Scientist: The target is a bacterial BrnT family toxin: MDCEFDPQKSAINKEKHGIDFIEAQQLWQDITALEVPARSETEERYALIAFYNCKIWTVIFTRREGKIRIISCRRARDGEKKAYHNS

The starting binder is a nanobody: EVQLVESGGGVVQPGGSLRLSCAASGFRFNGISMEWVRQAPGKGPEWVSSIGWDGSNPLYADSVKGRFTISRDNSKNTLYLQMNSLRPEDTALYYCARGALFAERSLGGGFGYSSQGTLVTVSS

Modelled complex:
């Protein structure tokens, strides 16, 4: 599979934020998506800020050997929305 | 519409070099990572390299580390792959892709994958 994730964390994310990690993969379809570095204590992480289902979301992920591991997905914060709309 | 146009492929001898280009349009090129993928005859797609939106954090498959260099020029909306010390096993059709390559399997090709690609043949 091209995308990895912990199924238990995906289910928890659905309960907490209203989106699971299967659905979060749709964020990559946004042609105006914005990828930025994300803070991490243990590994390099990235954030993809994207429009999906009438909302702006931020998915946190890592990259390893051509695969993406989704860590969390939540509604975008105000600063992330501003960055997304800044052309 | 999203367009990715690859070029720079050709026939070279083992040990030779080629520089591939990918001209991009129809999306926010300078806001997302880009990737190179290759597909040898009779095989599935193989991820080759990725580079961050700003040209940072290049990553390479083990099979190409030290021989290939990915780069991008955001002012020209162009992605590059410098391929040195080429080997017969590098023979493949090479594609560029926007963001997460493997998410493109559900799109049917063309969007994050170029349907054209550029052919690289390494043979004596």

Where do they meet?

Colleague: The modelled site includes the target's helical Gln25 and Trp28, strand residues Glu35, Tyr46, Arg63 and Ile68, and nearby loops. Every structure and binding effect we discuss is computed rather than measured. Numbering is sequential along each chain, not by an antibody scheme.

Scientist: Is the R28S mutant predicted to bind more strongly than the start, or more weakly?

Colleague: More weakly. It trades a long, positive side chain in the binder's CDR1 loop for a short, neutral one. Neither design has a reliable placement on the target, so contacts cannot explain the loss.

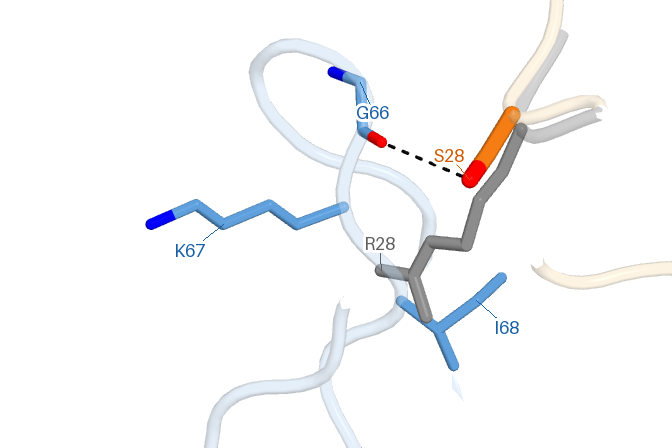
R28S near target Gly66, Lys67 and Ile68, with the old binder overlaid on the new pose (old side chain gray, new orange, target blue). Each close-up shows one of several predicted models, with close polar atoms joined by dashes; the discussion ignores those that don't recur across predictions.

Scientist: Is N57L likely to strengthen binding?

Colleague: No, it is predicted to weaken it. Leucine removes a hydrogen-bonding amide from CDR2. Polarity may matter there, but both poses are uncertain.

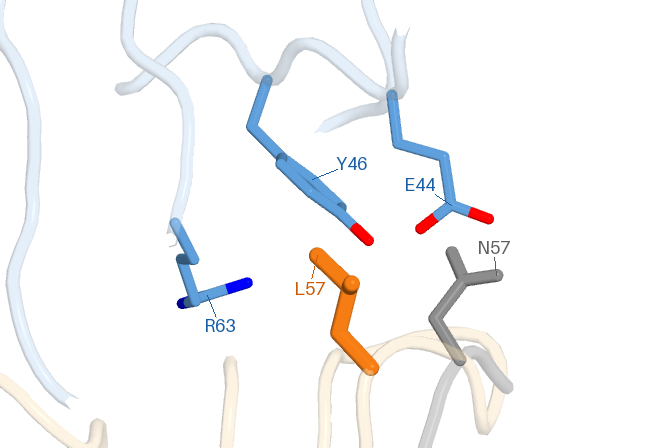
N57L with target Glu44, Tyr46 and Arg63.

Scientist: Does F102E give better affinity?

Colleague: No, poorer predicted affinity. An aromatic ring in CDR3 becomes a negative charge, which is costly to bury, though without a dependable pose that explanation is speculative.

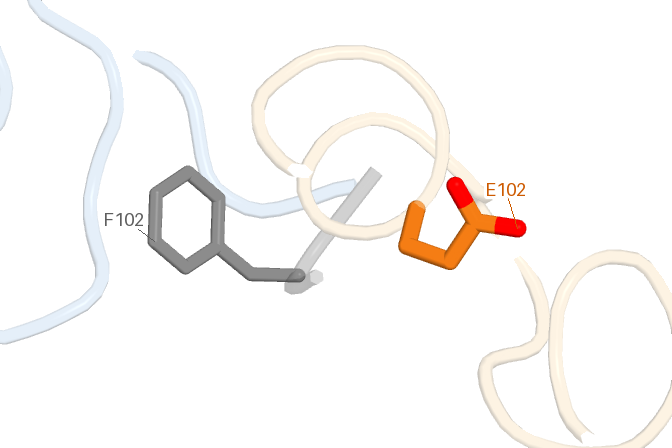
F102E, with the old binder overlaid on the new pose and no target residue close enough to draw.

Scientist: How does G26I alter the interaction?

Colleague: The modelled interaction is diminished. Branched isoleucine may restrict the backbone at the start of CDR1, but neither version docks clearly enough to tell.

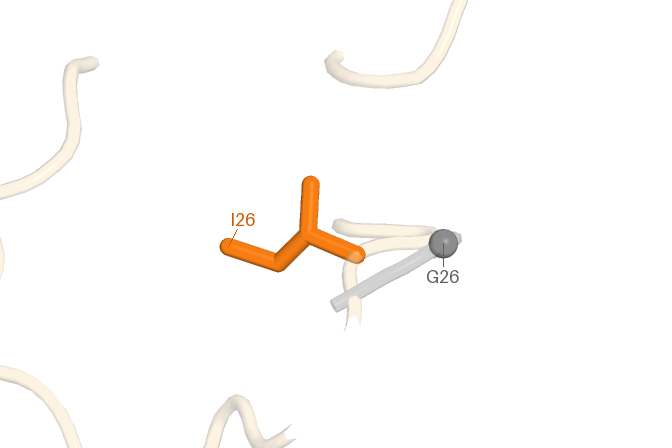
G26I, with the old binder overlaid on the new pose and no target residue nearby.

Scientist: Does R98Y make a stronger or weaker binder?

Colleague: A weaker one, by prediction, so the start remains the incumbent. The base of CDR3 exchanges a positive charge for an aromatic ring, with no trustworthy contacts to interpret.

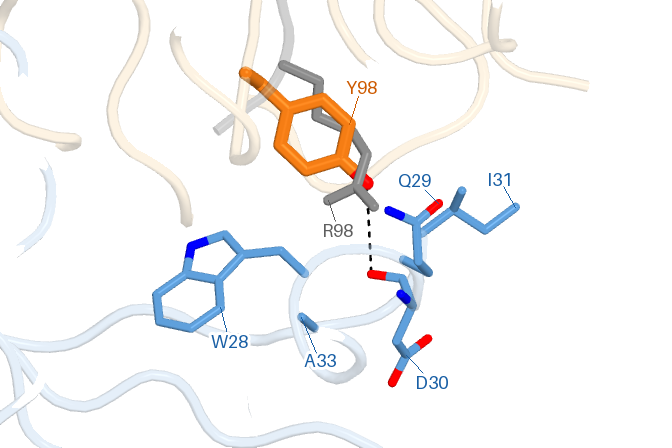
R98Y with target Trp28, Gln29, Asp30, Ile31 and Ala33.

Scientist: Is G52T likely to strengthen binding?

Colleague: Yes, the predicted gain is large, and this mutant becomes the incumbent. The glycine version has no settled pose, whereas Thr52 in CDR2 rests against target Tyr46. Threonine plausibly gives that ring a surface to lean on while stiffening the loop.

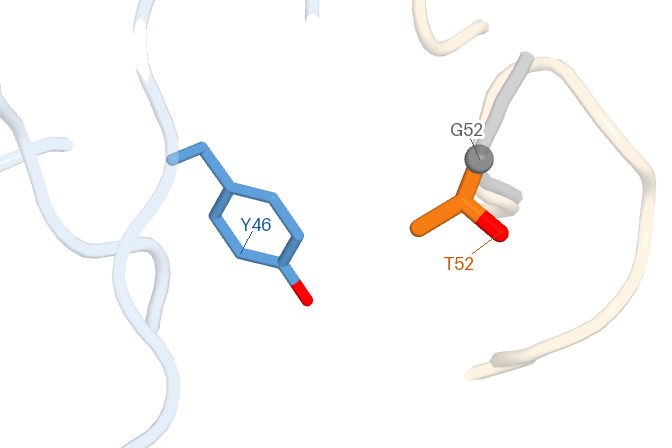
G52T with target Tyr46.

Scientist: Does adding E35K improve on that incumbent's affinity?

Colleague: No, computed affinity is far poorer. Binder Glu35, on the strand following CDR1, only grazes target Arg63, yet with lysine the pose becomes uncertain. A positive charge near that arginine may be repelled.

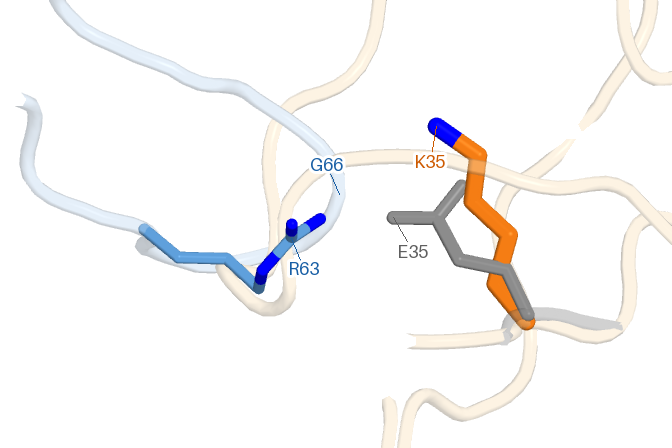
E35K, overlaid on the earlier pose, with target Arg63 and Gly66.

Scientist: What does E104L do to the interaction?

Colleague: It greatly enhances it in the prediction, and is carried forward. Glu104 in CDR3 has no lasting contact, while Leu104 nestles against target Cys3, Gln25, Trp28 and Ile68. This largely nonpolar patch probably suits leucine better than a carboxylate.

The loop's other contacts shift too. Binder Phe102 gives up target Cys3, Gln25 and Trp28. Binder Leu101 now meets target Trp28, binder Ala103 meets target Asp2, and binder Arg98 hydrogen-bonds to the backbone of target Gln29.

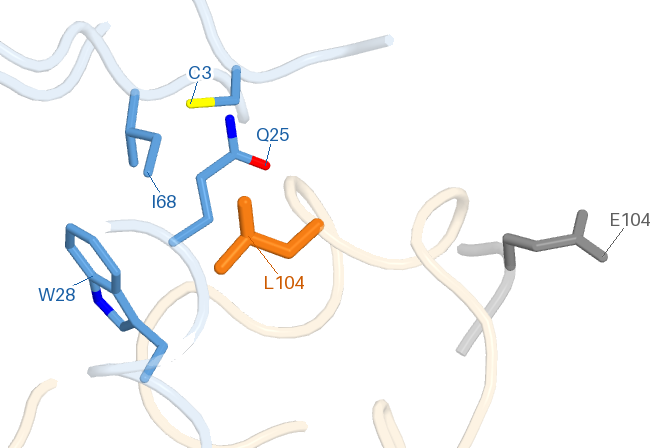
E104L, with the old binder overlaid on the new pose, beside target Cys3, Gln25, Trp28 and Ile68.

Scientist: Is the W53L mutant stronger or weaker than the incumbent?

Colleague: It is expected to be weaker. Trp53 in CDR2 lies across target Glu35, Val36, Pro37 and Tyr46. Leucine merely brushes that glutamate, and binder Ile32 loses its contact with it. The breadth of the ring seems to matter beyond simple hydrophobicity.

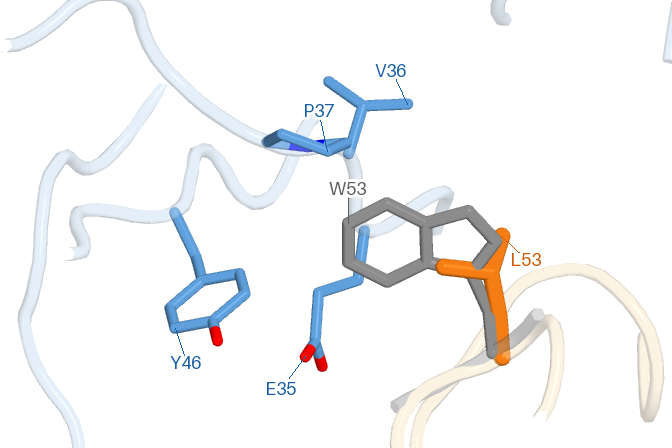
W53L with target Glu35, Val36, Pro37 and Tyr46.

Scientist: Is L101G likely to strengthen binding?

Colleague: Yes, predicted binding improves, and the substitution is kept. Binder Leu101 touches target Trp28, and glycine has no stable contact of its own. However, binder Phe111 now reaches target Gln26 and Trp28, and binder Phe102 reaches target Gly66. In exchange, binder Arg98 loses its bond to target Gln29, and binder Leu107 leaves target Gln25. Less bulk and more backbone freedom may let CDR3 settle better overall.

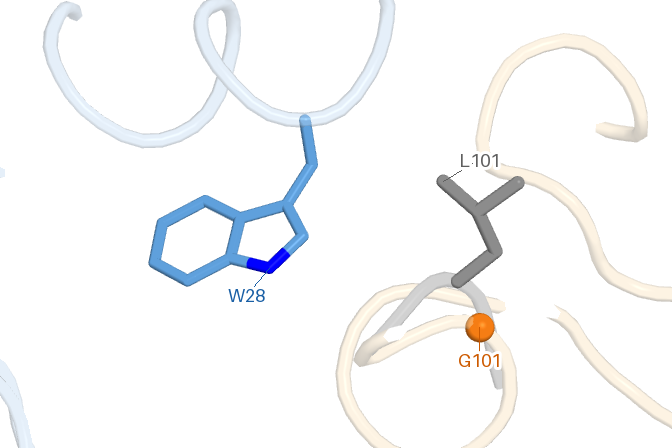
L101G with target Trp28.

Scientist: Does S33P give better affinity than this incumbent has?

Colleague: No, far poorer predicted affinity. Binder Ser33 hydrogen-bonds to target Glu35 through both backbone and side chain, and the mutant cannot be placed reliably. Proline has neither a backbone NH nor a hydroxyl, which probably accounts for the loss.

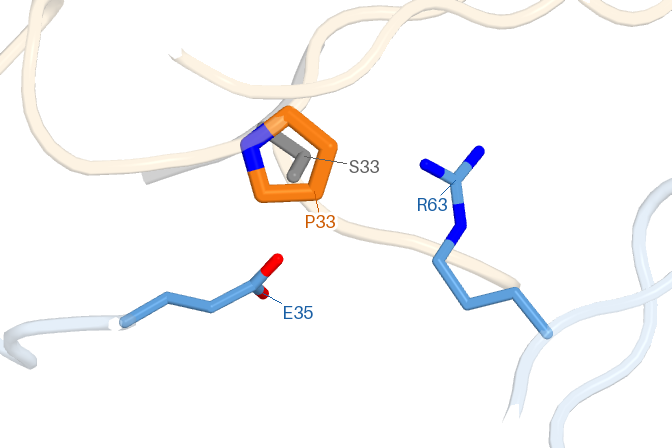
S33P with target Glu35 and Arg63.

Scientist: How does E35F alter the interaction?

Colleague: The computed interaction is sharply diminished. In this incumbent, binder Glu35 forms a salt bridge with target Arg63, while the phenylalanine mutant has no convincing pose. Together with the lysine result, that suggests the negative charge itself is valuable.

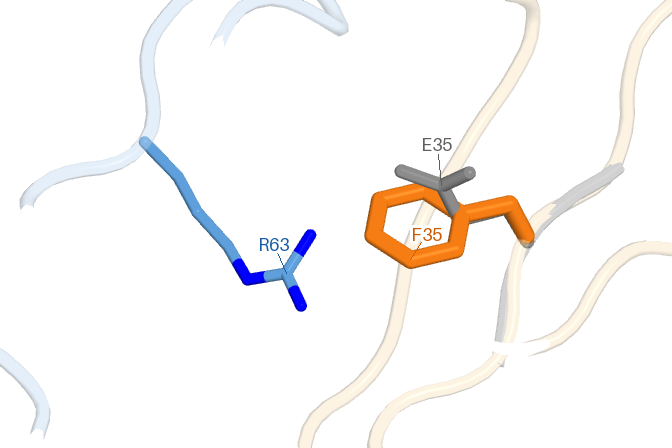
E35F, overlaid on the earlier pose, with target Arg63.

Scientist: Which describes the I32K mutant, stronger or weaker?

Colleague: Much weaker, as modelled. Ile32 in CDR1 sits against target Glu35, and with lysine the docking becomes unreliable. Although opposite charges might attract, isoleucine's branched, nonpolar shape may be needed to support the loop.

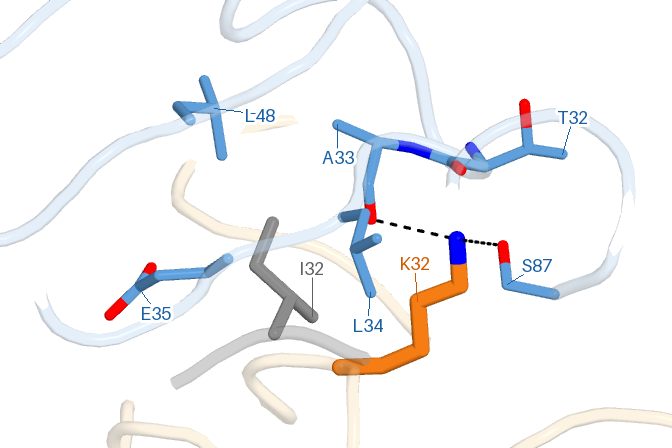
I32K with target Thr32, Ala33, Leu34, Glu35, Leu48 and Ser87.

Scientist: Is R28Y likely to strengthen binding?

Colleague: No, it is predicted to weaken it greatly. Binder Arg28 pairs backbone to backbone with target Ile31, hydrogen-bonds to the backbones of target Thr32 and Tyr84, and lies against that threonine. Tyrosine leaves no well-defined pose. Like serine earlier, it probably cannot reproduce arginine's flexible reach and hydrogen-bond donors.

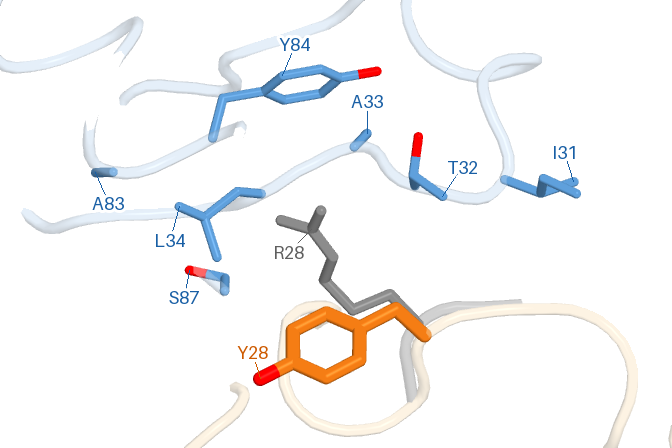
R28Y, overlaid on the earlier pose, with target residues including Ile31, Thr32 and Tyr84.

Scientist: Does S33D give better affinity?

Colleague: No, expected affinity is far poorer. Binder Ser33's hydrogen bonds to target Glu35 give way to an uncertain pose. Aspartate, like proline, lacks the donating hydroxyl, and it probably also repels the glutamate.

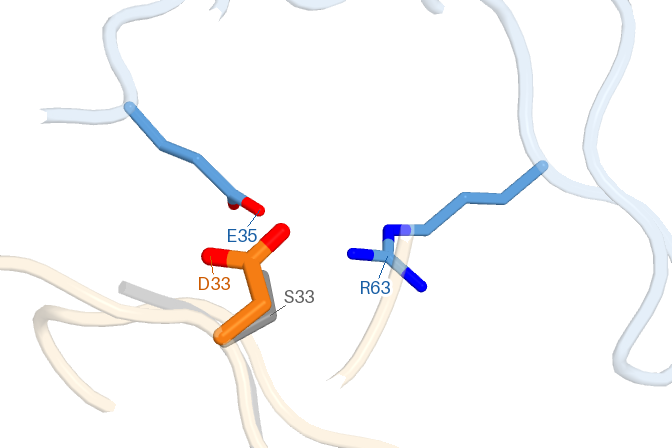
S33D, overlaid on the earlier pose, with target Glu35 and Arg63.

Scientist: What does A103L do to the interaction?

Colleague: It greatly diminishes it in the prediction. Ala103 in CDR3 fits against target Asp2, Lys67 and Ile68, whereas leucine touches target Gln25 and Ile68. Binder Ala100, Phe102 and Leu104 lose contact with target Ile68, Gly66 and Cys3, respectively. Binder Arg28 gains target Leu34 and binder Leu107 regains target Gln25, apparently without compensating. The extra bulk seems to push the loop out of position.

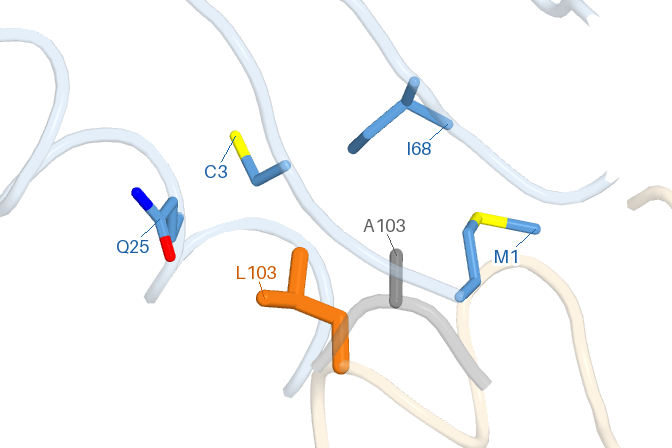
A103L, with the old binder overlaid on the new pose, beside target Met1, Cys3, Gln25 and Ile68.

Scientist: Which design ranks highest overall?

Colleague: G52T+L101G+E104L, which has a confidently modelled interface and is predicted to bind far better than the start: EVQLVESGGGVVQPGGSLRLSCAASGFRFNGISMEWVRQAPGKGPEWVSSITWDGSNPLYADSVKGRFTISRDNSKNTLYLQMNSLRPEDTALYYCARGAGFALRSLGGGFGYSSQGTLVTVSS

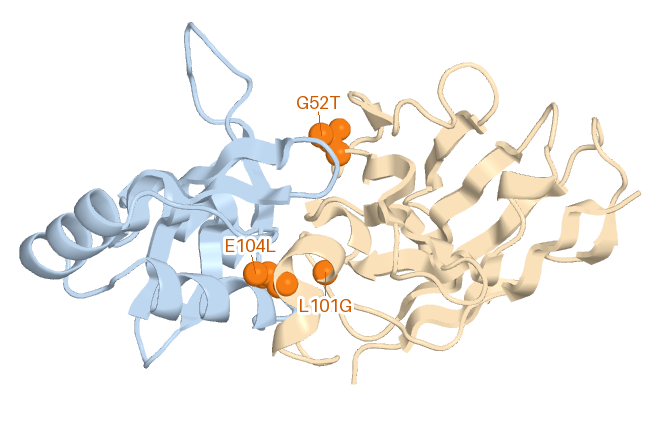
The final complex, with the target pale blue, the binder pale orange and the side chains that differ from the start as orange spheres.

Scientist: So what does this target want from a binder?

Colleague: The predictions favor nonpolar packing in two places. In CDR3, that means leucine at 104 against the target's Trp28 and Ile68 patch, with small alanine at 103 and glycine at 101. In CDR2, it means threonine at 52 and broad tryptophan at 53 against target Tyr46.

They also favor keeping the polar partners: binder Ser33 for target Glu35, binder Glu35 for target Arg63, and binder Asn57, which hydrogen-bonds to target Glu44 and Tyr46 in the final model. Binder Arg28 and Arg98 both bond to the target's backbone and are best retained.

On the binder, the predictions argue against adding charge at 32, 33 or 102, keeping it at 104, or losing the acid at 35. They likewise disfavor proline at 33, a smaller side chain at 53, and extra bulk at 26 or 103.